A face built largely of β strands, where hydrophobic side chains lie beside arginines, asks a binder to cover nonpolar surface while accommodating positive charge. This was the problem posed to a 73-residue minibinder by a PPC domain-containing protein from Xanthomonas. All structures and binding effects described here were computed, and none was measured.

Target sequence: TDAKAALEAVLVEPCDPATESCAPTAIALTNKAPLAGLSGTYGSSTLYSFEAKAGAVLSFMTYGGTGDVSVYVSYEAEPSATSFDAKSTRPGNSETVRFTAPKAGTYYIKLVGASDYAKLTLVARQ

Starting binder: SIEFDGYTVEIFVVEDEDGNIVLIFLVIDPDGEQYMFIFTFPGDGVTVEEVEEEAERNARAYAEILIRYIRAN

Backbone model:
Amino acid sequence: TDAKAALEAVLVEPCDPATESCAPTAIALTNKAPLAGLSGTYGSSTLYSFEAKAGAVLSFMTYGGTGDVSVYVSYEAEPSATSFDAKSTRPGNSETVRFTAPKAGTYYIKLVGASDYAKLTLVARQ
Amino acid sequence: SIEFDGYTVEIFVVEDEDGNIVLIFLVIDPDGEQYMFIFTFPGDGVTVEEVEEEAERNARAYAEILIRYIRAN
Repeated sequence: TDAKAALEAVLVEPCDPATESCAPTAIALTNKAPLAGLSGTYGSSTLYSFEAKAGAVLSFMTYGGTGDVSVYVSYEAEPSATSFDAKSTRPGNSETVRFTAPKAGTYYIKLVGASDYAKLTLVARQ
Repeated sequence: SIEFDGYTVEIFVVEDEDGNIVLIFLVIDPDGEQYMFIFTFPGDGVTVEEVEEEAERNARAYAEILIRYIRAN
């Protein structure tokens, strides 16, 4: 079993983001379950995901803490500051992104530090 | 949600990881600007469903208060 496990680890191709397009590593959000205590430095980014149902209004919200966070969201793709379906980049940490007719599937939410931020809460609601 | 005077007000209630009830009002003005008002209180003796039902029952009154606050600031 040890030899089998070692061989299986070698035969699994690791994803190298420098040379490949990799599925994004994201922290999964649960509907109506706030994720608190989040922090980041200026320019840093952290990626979250949410499995949405079609049709019901979908909201992603941040609030609380200190600093200035920006929120970028895309359907079935990793968002960035230059490529997104929706964003919220207000001064401070009170950010909202709303989809009135979402599609079923995975939404990716990227938090980017517009400054250092700390003690931020992120919640998805549908 | 409710609509009042060209505004849309959505109410939702969640429980945080500490068991507190978090009541969120999302107000969208006629220009599409979004304002978020958050009230957190201990969840002892009440459920998310009870708070949501009460908030929705009084949604018009809450909306009027929040819209006045937005207009004043």

The binder presented strands of its own. Its F12, L26, M36 and I38 covered a target patch around M61, Y63 and T96, while its E10 and E33 formed salt bridges with target R98 and R90, respectively. Each variant was made from the best design so far, called the parent.

F12Y+M36Y scored below the starting design. Binder F12 had rested on target M61 and R125, and binder M36 on target M61, Y63, S94 and T96. The tyrosines brought hydroxyls and extra bulk to this patch, but the complex could not be modelled reliably, and neither change could be singled out.

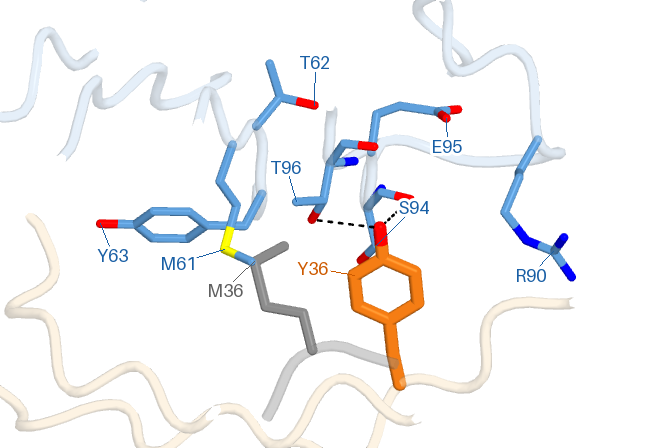
M36Y among target M61, Y63, S94 and T96, with the old side chain in gray, the new one in orange and target residues in blue. The close-ups each come from a single predicted structure, whose polar contacts are dashed; the text follows the consensus of the predictions, so the two can differ.

E17Q+I38V scored above the starting design and became the parent. Binder V38 kept the contact with target Y63 despite being smaller. In a binder loop, the neutral Q17 grazed target P34 as well as A36, which the glutamate had also brushed. These small differences did not clearly explain the gain.

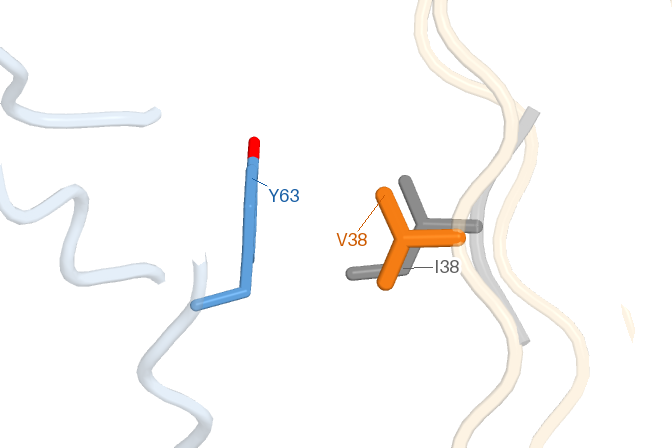
I38V beside target Y63.

With F12Y+Q34E, predicted binding was much weaker, and no dependable arrangement emerged. Binder Q34 had made a backbone hydrogen bond to target R90, hydrogen-bonded to T96 and lain against R98. Glutamate might seem suited to the arginines, but it lacks the amide's hydrogen-bond donor. That loss, the new hydroxyl at binder position 12, or both could have been responsible.

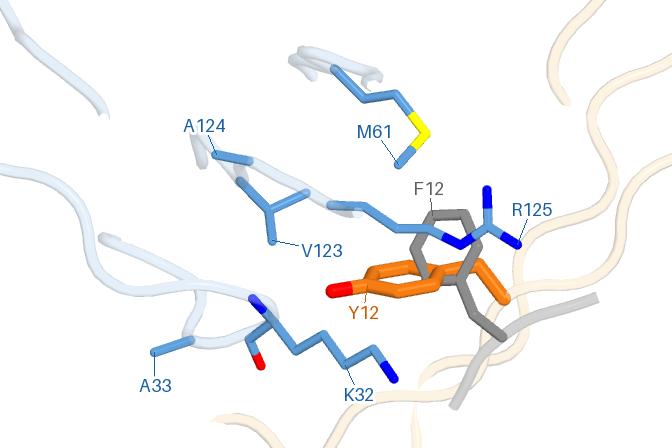
F12Y near target K32, M61, V123 and R125.

E15I+Q34N was predicted to be harmless but offered no gain, so the parent stayed. Binder position 15 only skimmed target P34 with either side chain. The shorter N34 kept the backbone bond to target R90 but gave up T96 and R98, and binder M36 also left T96. Glutamine's full reach therefore appeared dispensable.

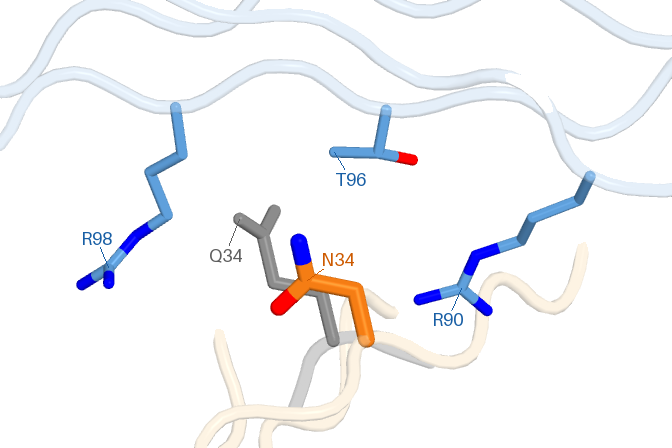
Q34N with target R90, T96 and R98.

M36R alone sharply lowered predicted affinity. The binder's methionine had fitted against target M61, S94 and T96, whereas the arginine variant could not be placed with confidence. Burying a charge in this partly nonpolar spot, on a face already bearing arginines, was probably costly.

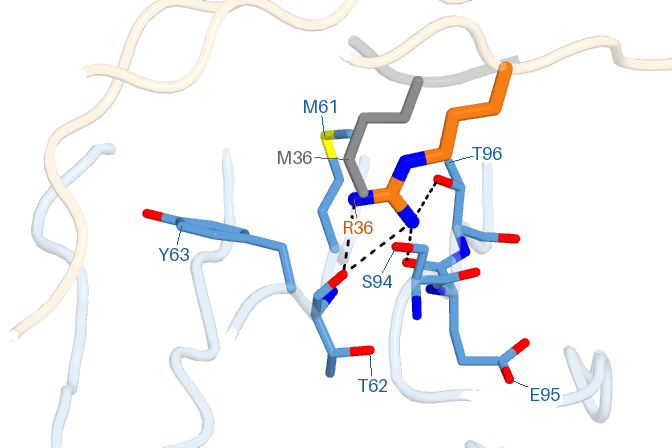
M36R amid target M61, Y63, S94 and T96.

L26A+E33R scored far below the parent and gave no trustworthy complex. Alanine removed most of the binder side chain that had covered target T96, while arginine reversed the charge that had paired with target R90. Lost packing and repulsion were both plausible causes.

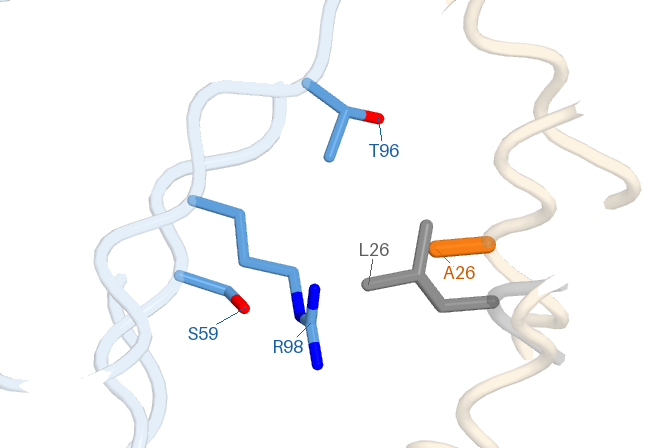
L26A near target S59, T96 and R98.

Q34H left predicted binding essentially unchanged and was not retained. The binder's histidine preserved the backbone bond to target R90, the hydrogen bond to T96 and the contact with R98, and it also leaned on T96. A polar ring apparently served as well as an amide.

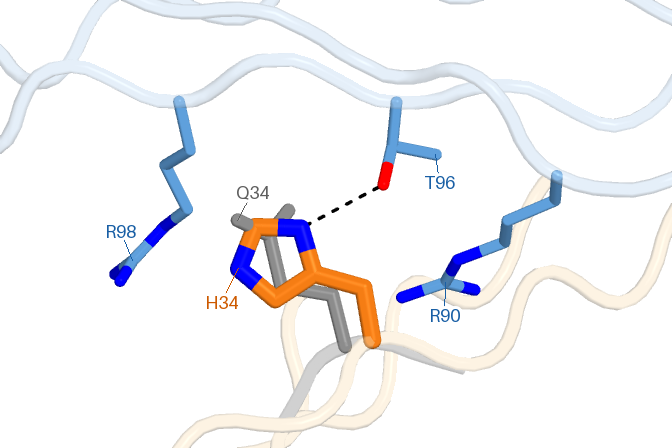
Q34H with target R90, T96 and R98.

Predicted affinity was higher for S1Q+V14M, and both changes were carried forward. Binder M14 kept valine's contacts with target K32 and P34 and extended to V123, as suits a longer, flexible hydrophobic chain. Binder Q1 lightly touched target R98, where serine had lacked a steady partner. The added packing was a plausible explanation, although neither change was tested alone.

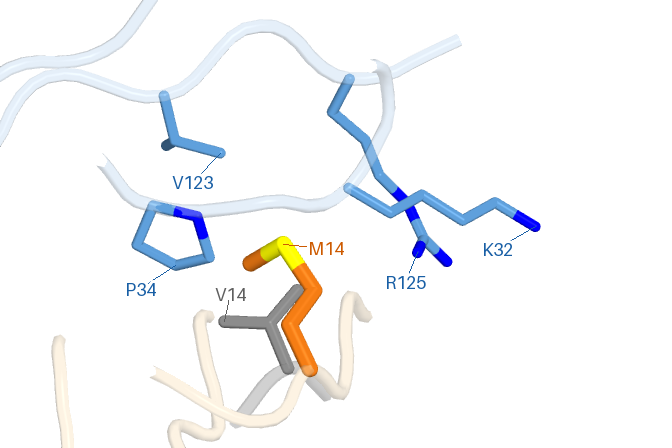
V14M among target K32, P34, V123 and R125.

F12P+I24V was predicted to be very harmful, and the binder's placement became uncertain. Its F12 had contacted target M61 and R125, and its I24 target M61 and Y63. Both changes reduced the side chains available to cover M61, and proline, lacking a backbone NH, may also have disrupted the binder's strand.

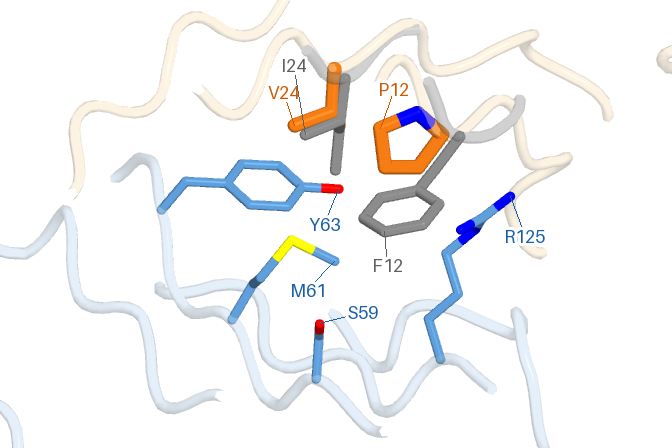
F12P+I24V with target S59, M61, Y63 and R125.

E10Y+I28L fell far below the parent. Binder Y10 lay against target R98 in place of the salt bridge, and binder L28 lost isoleucine's contact with the same arginine. Binder Q34 also let go of target R90, T96 and R98. A new contact between binder M14 and target R125 apparently could not offset these losses.

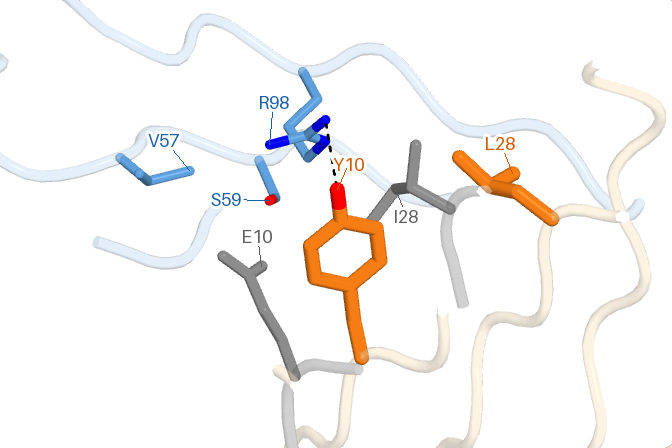
E10Y+I28L near target V57, S59 and R98.

For Q1V+E52Y, predicted binding was weaker. Binder Q1 and the helix residue E52 had brushed target R98 and R125, respectively, and neither replacement held a steady contact, although binder Q17 settled against target A36. Even loosely placed polar or acidic groups may have been useful near the arginines.

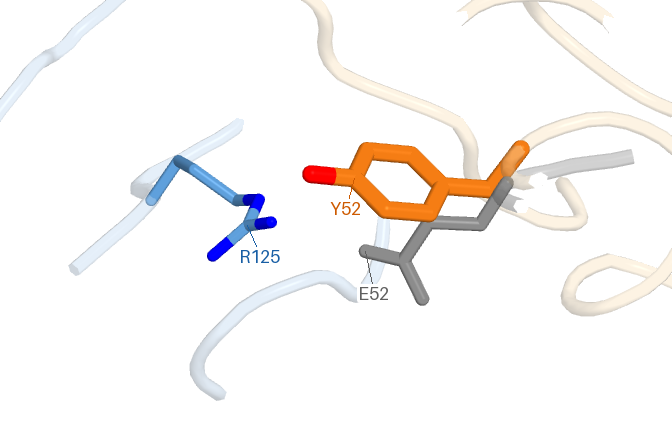
E52Y near target R125.

Q17N made predicted binding much stronger and gave the new parent. The binder's glutamine had only grazed target P34, L35 and A36. With asparagine, the residue formed a backbone-to-backbone hydrogen bond with P34, nestled against L35 and A36, and hydrogen-bonded to the A36 backbone. Neighboring binder D16 also came against target A36. Removing one methylene seemingly let the loop sit close enough to engage the target's main chain.

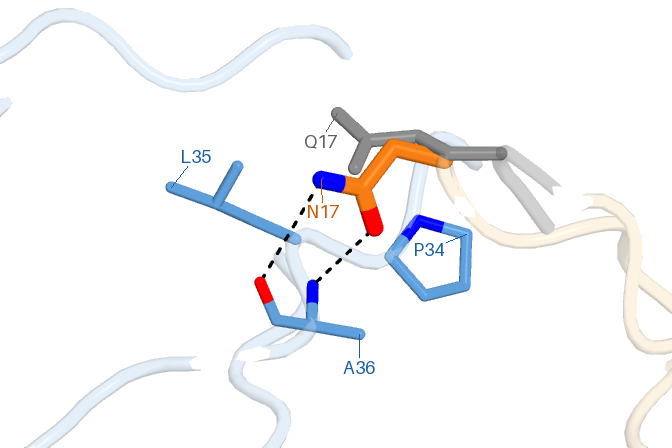
Q17N alongside target P34, L35 and A36.

V22A scored about level with this parent and was not adopted. The binder's alanine still reached target Y63, suggesting that valine's branches were not essential. Elsewhere, binder M14 gained target R125 while binder M36 lost target T96.

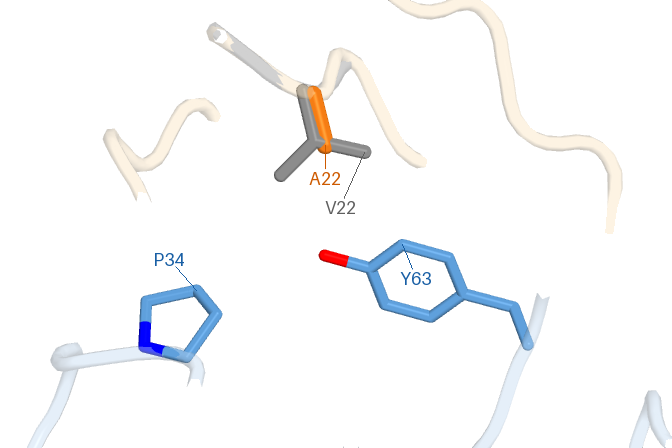
V22A with target P34 and Y63.

Predicted affinity was much lower with I24F+I28D, which yielded no reliable bound structure. Phenylalanine may have crowded the space where binder I24 met target M61 and Y63. Aspartate offered an opposite charge to target R98, but it removed the hydrocarbon that had supported this arginine, and it generally suits strands poorly.

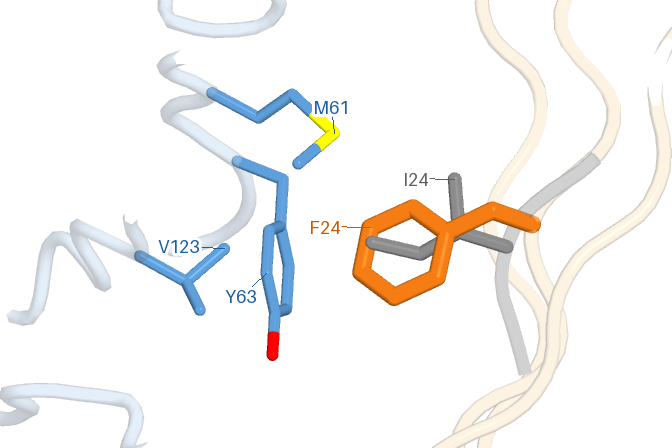
I24F near target M61, Y63 and V123.

E15H was predicted to be strongly harmful. The binder's glutamate had merely skimmed target P34, the histidine skimmed K32 and P34, and binder D16 lost its contact with target A36. The adjoining loop may have shifted, but the contacts did not account for so large an effect.

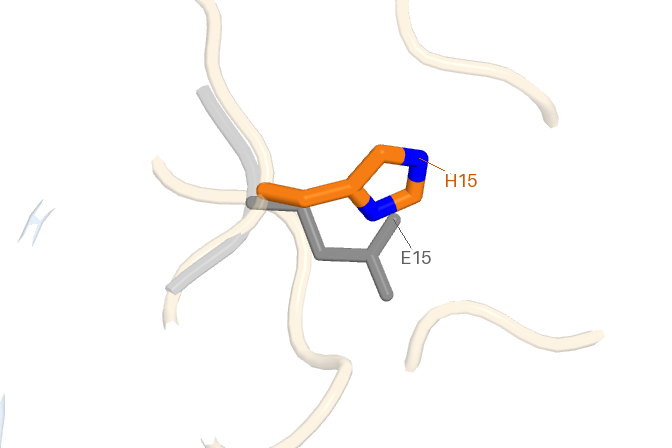
E15H, with no target residue close enough to be drawn.

E10Y on its own scored far below the parent. The binder's tyrosine both touched and hydrogen-bonded to target R98, yet could not replace the charge pairing. Binder Q34 lost its hydrogen bond to target T96, binder M36 its packing there, and binder D16 its contact with target A36. Together with the earlier paired change, this suggested that the salt bridge helped position the wider interface.

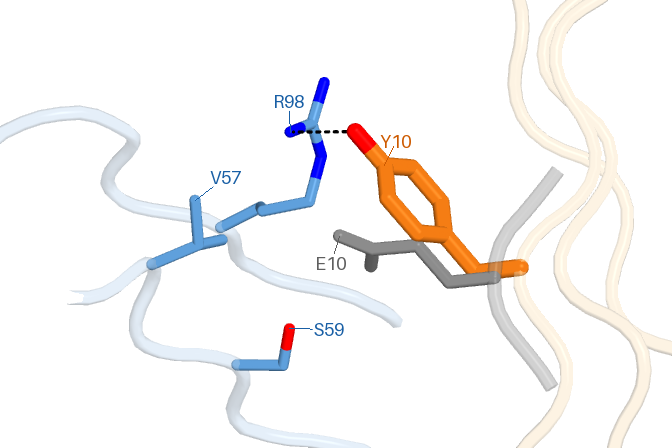
E10Y beside target V57, S59 and R98.

E15Q was predicted to be harmless, and the parent was kept. Like glutamate, the binder's glutamine made only glancing contact with target P34. Since isoleucine had also been tolerated here in a paired variant, loss of negative charge alone was unlikely to explain the histidine result.

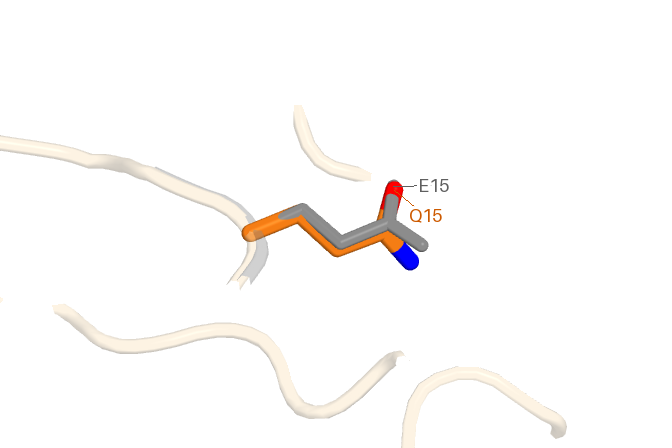
E15Q, with no target residue near enough to appear.

F12W+M36H gave much weaker predicted binding despite new contacts. Binder W12 added target S59 to M61 and R125. Binder H36 lay against target M61, S94 and E95 and hydrogen-bonded to T96 and the T62 backbone. Meanwhile, binder L26 moved from target T96 to M61, binder Q34 lost its bond to T96, and binder D16 left target A36. The new rings may have gained their partners at the expense of the surrounding fit.

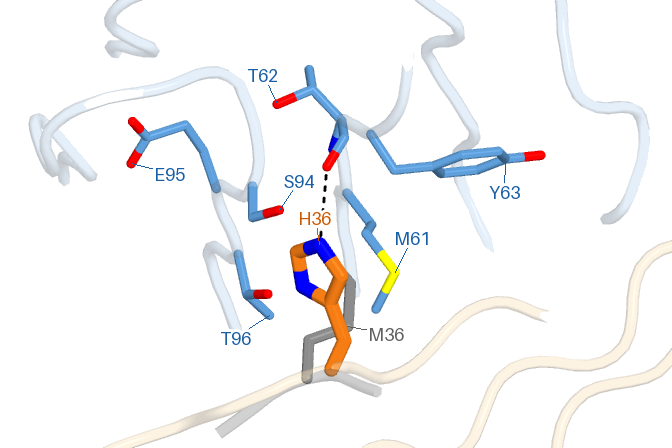
M36H among target M61, T62, S94, E95 and T96.

The best design was therefore the Q17N variant, which differed from the start by S1Q+V14M+E17N+I38V. It scored far above the starting binder, and its interface was modelled with confidence.

Final binder: QIEFDGYTVEIFVMEDNDGNIVLIFLVIDPDGEQYMFVFTFPGDGVTVEEVEEEAERNARAYAEILIRYIRAN

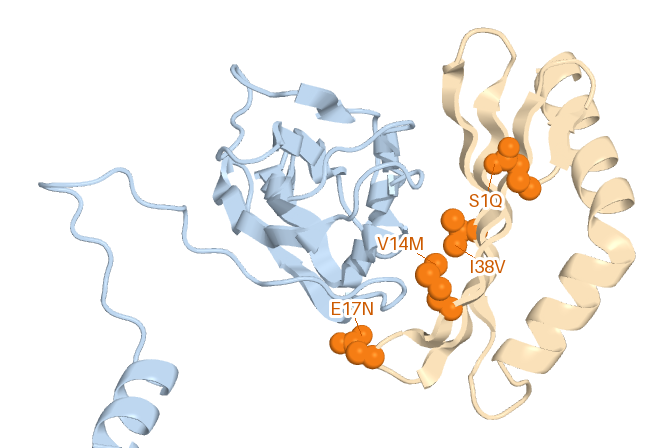
The whole final complex, with the target in pale blue, the binder in pale orange and side chains that differ from the start as orange spheres.

Overall, the predictions favored a hydrophobic center with polar attachments at its edges. Binder F12, I24, L26, M36 and V38 covered target M61, Y63 and T96, and binder M14 extended that cover to target K32, P34 and V123. Beside target R98, they favored an acidic residue at binder position 10, accompanied by I28. Along target P34 to A36, they favored the short amide of binder N17, the clearest gain from a single change. Binder position 34 accepted glutamine, asparagine or histidine, and position 22 valine or alanine.

The single binder changes to avoid were arginine at 36, tyrosine at 10 and histidine at 15. Every variant that replaced binder F12, I24, L26 or I28, put a ring at 36 or reversed the charge at 33 also scored lower, although each carried a second change. Extra contacts were not enough in themselves: the predictions favored those that left the existing fit intact.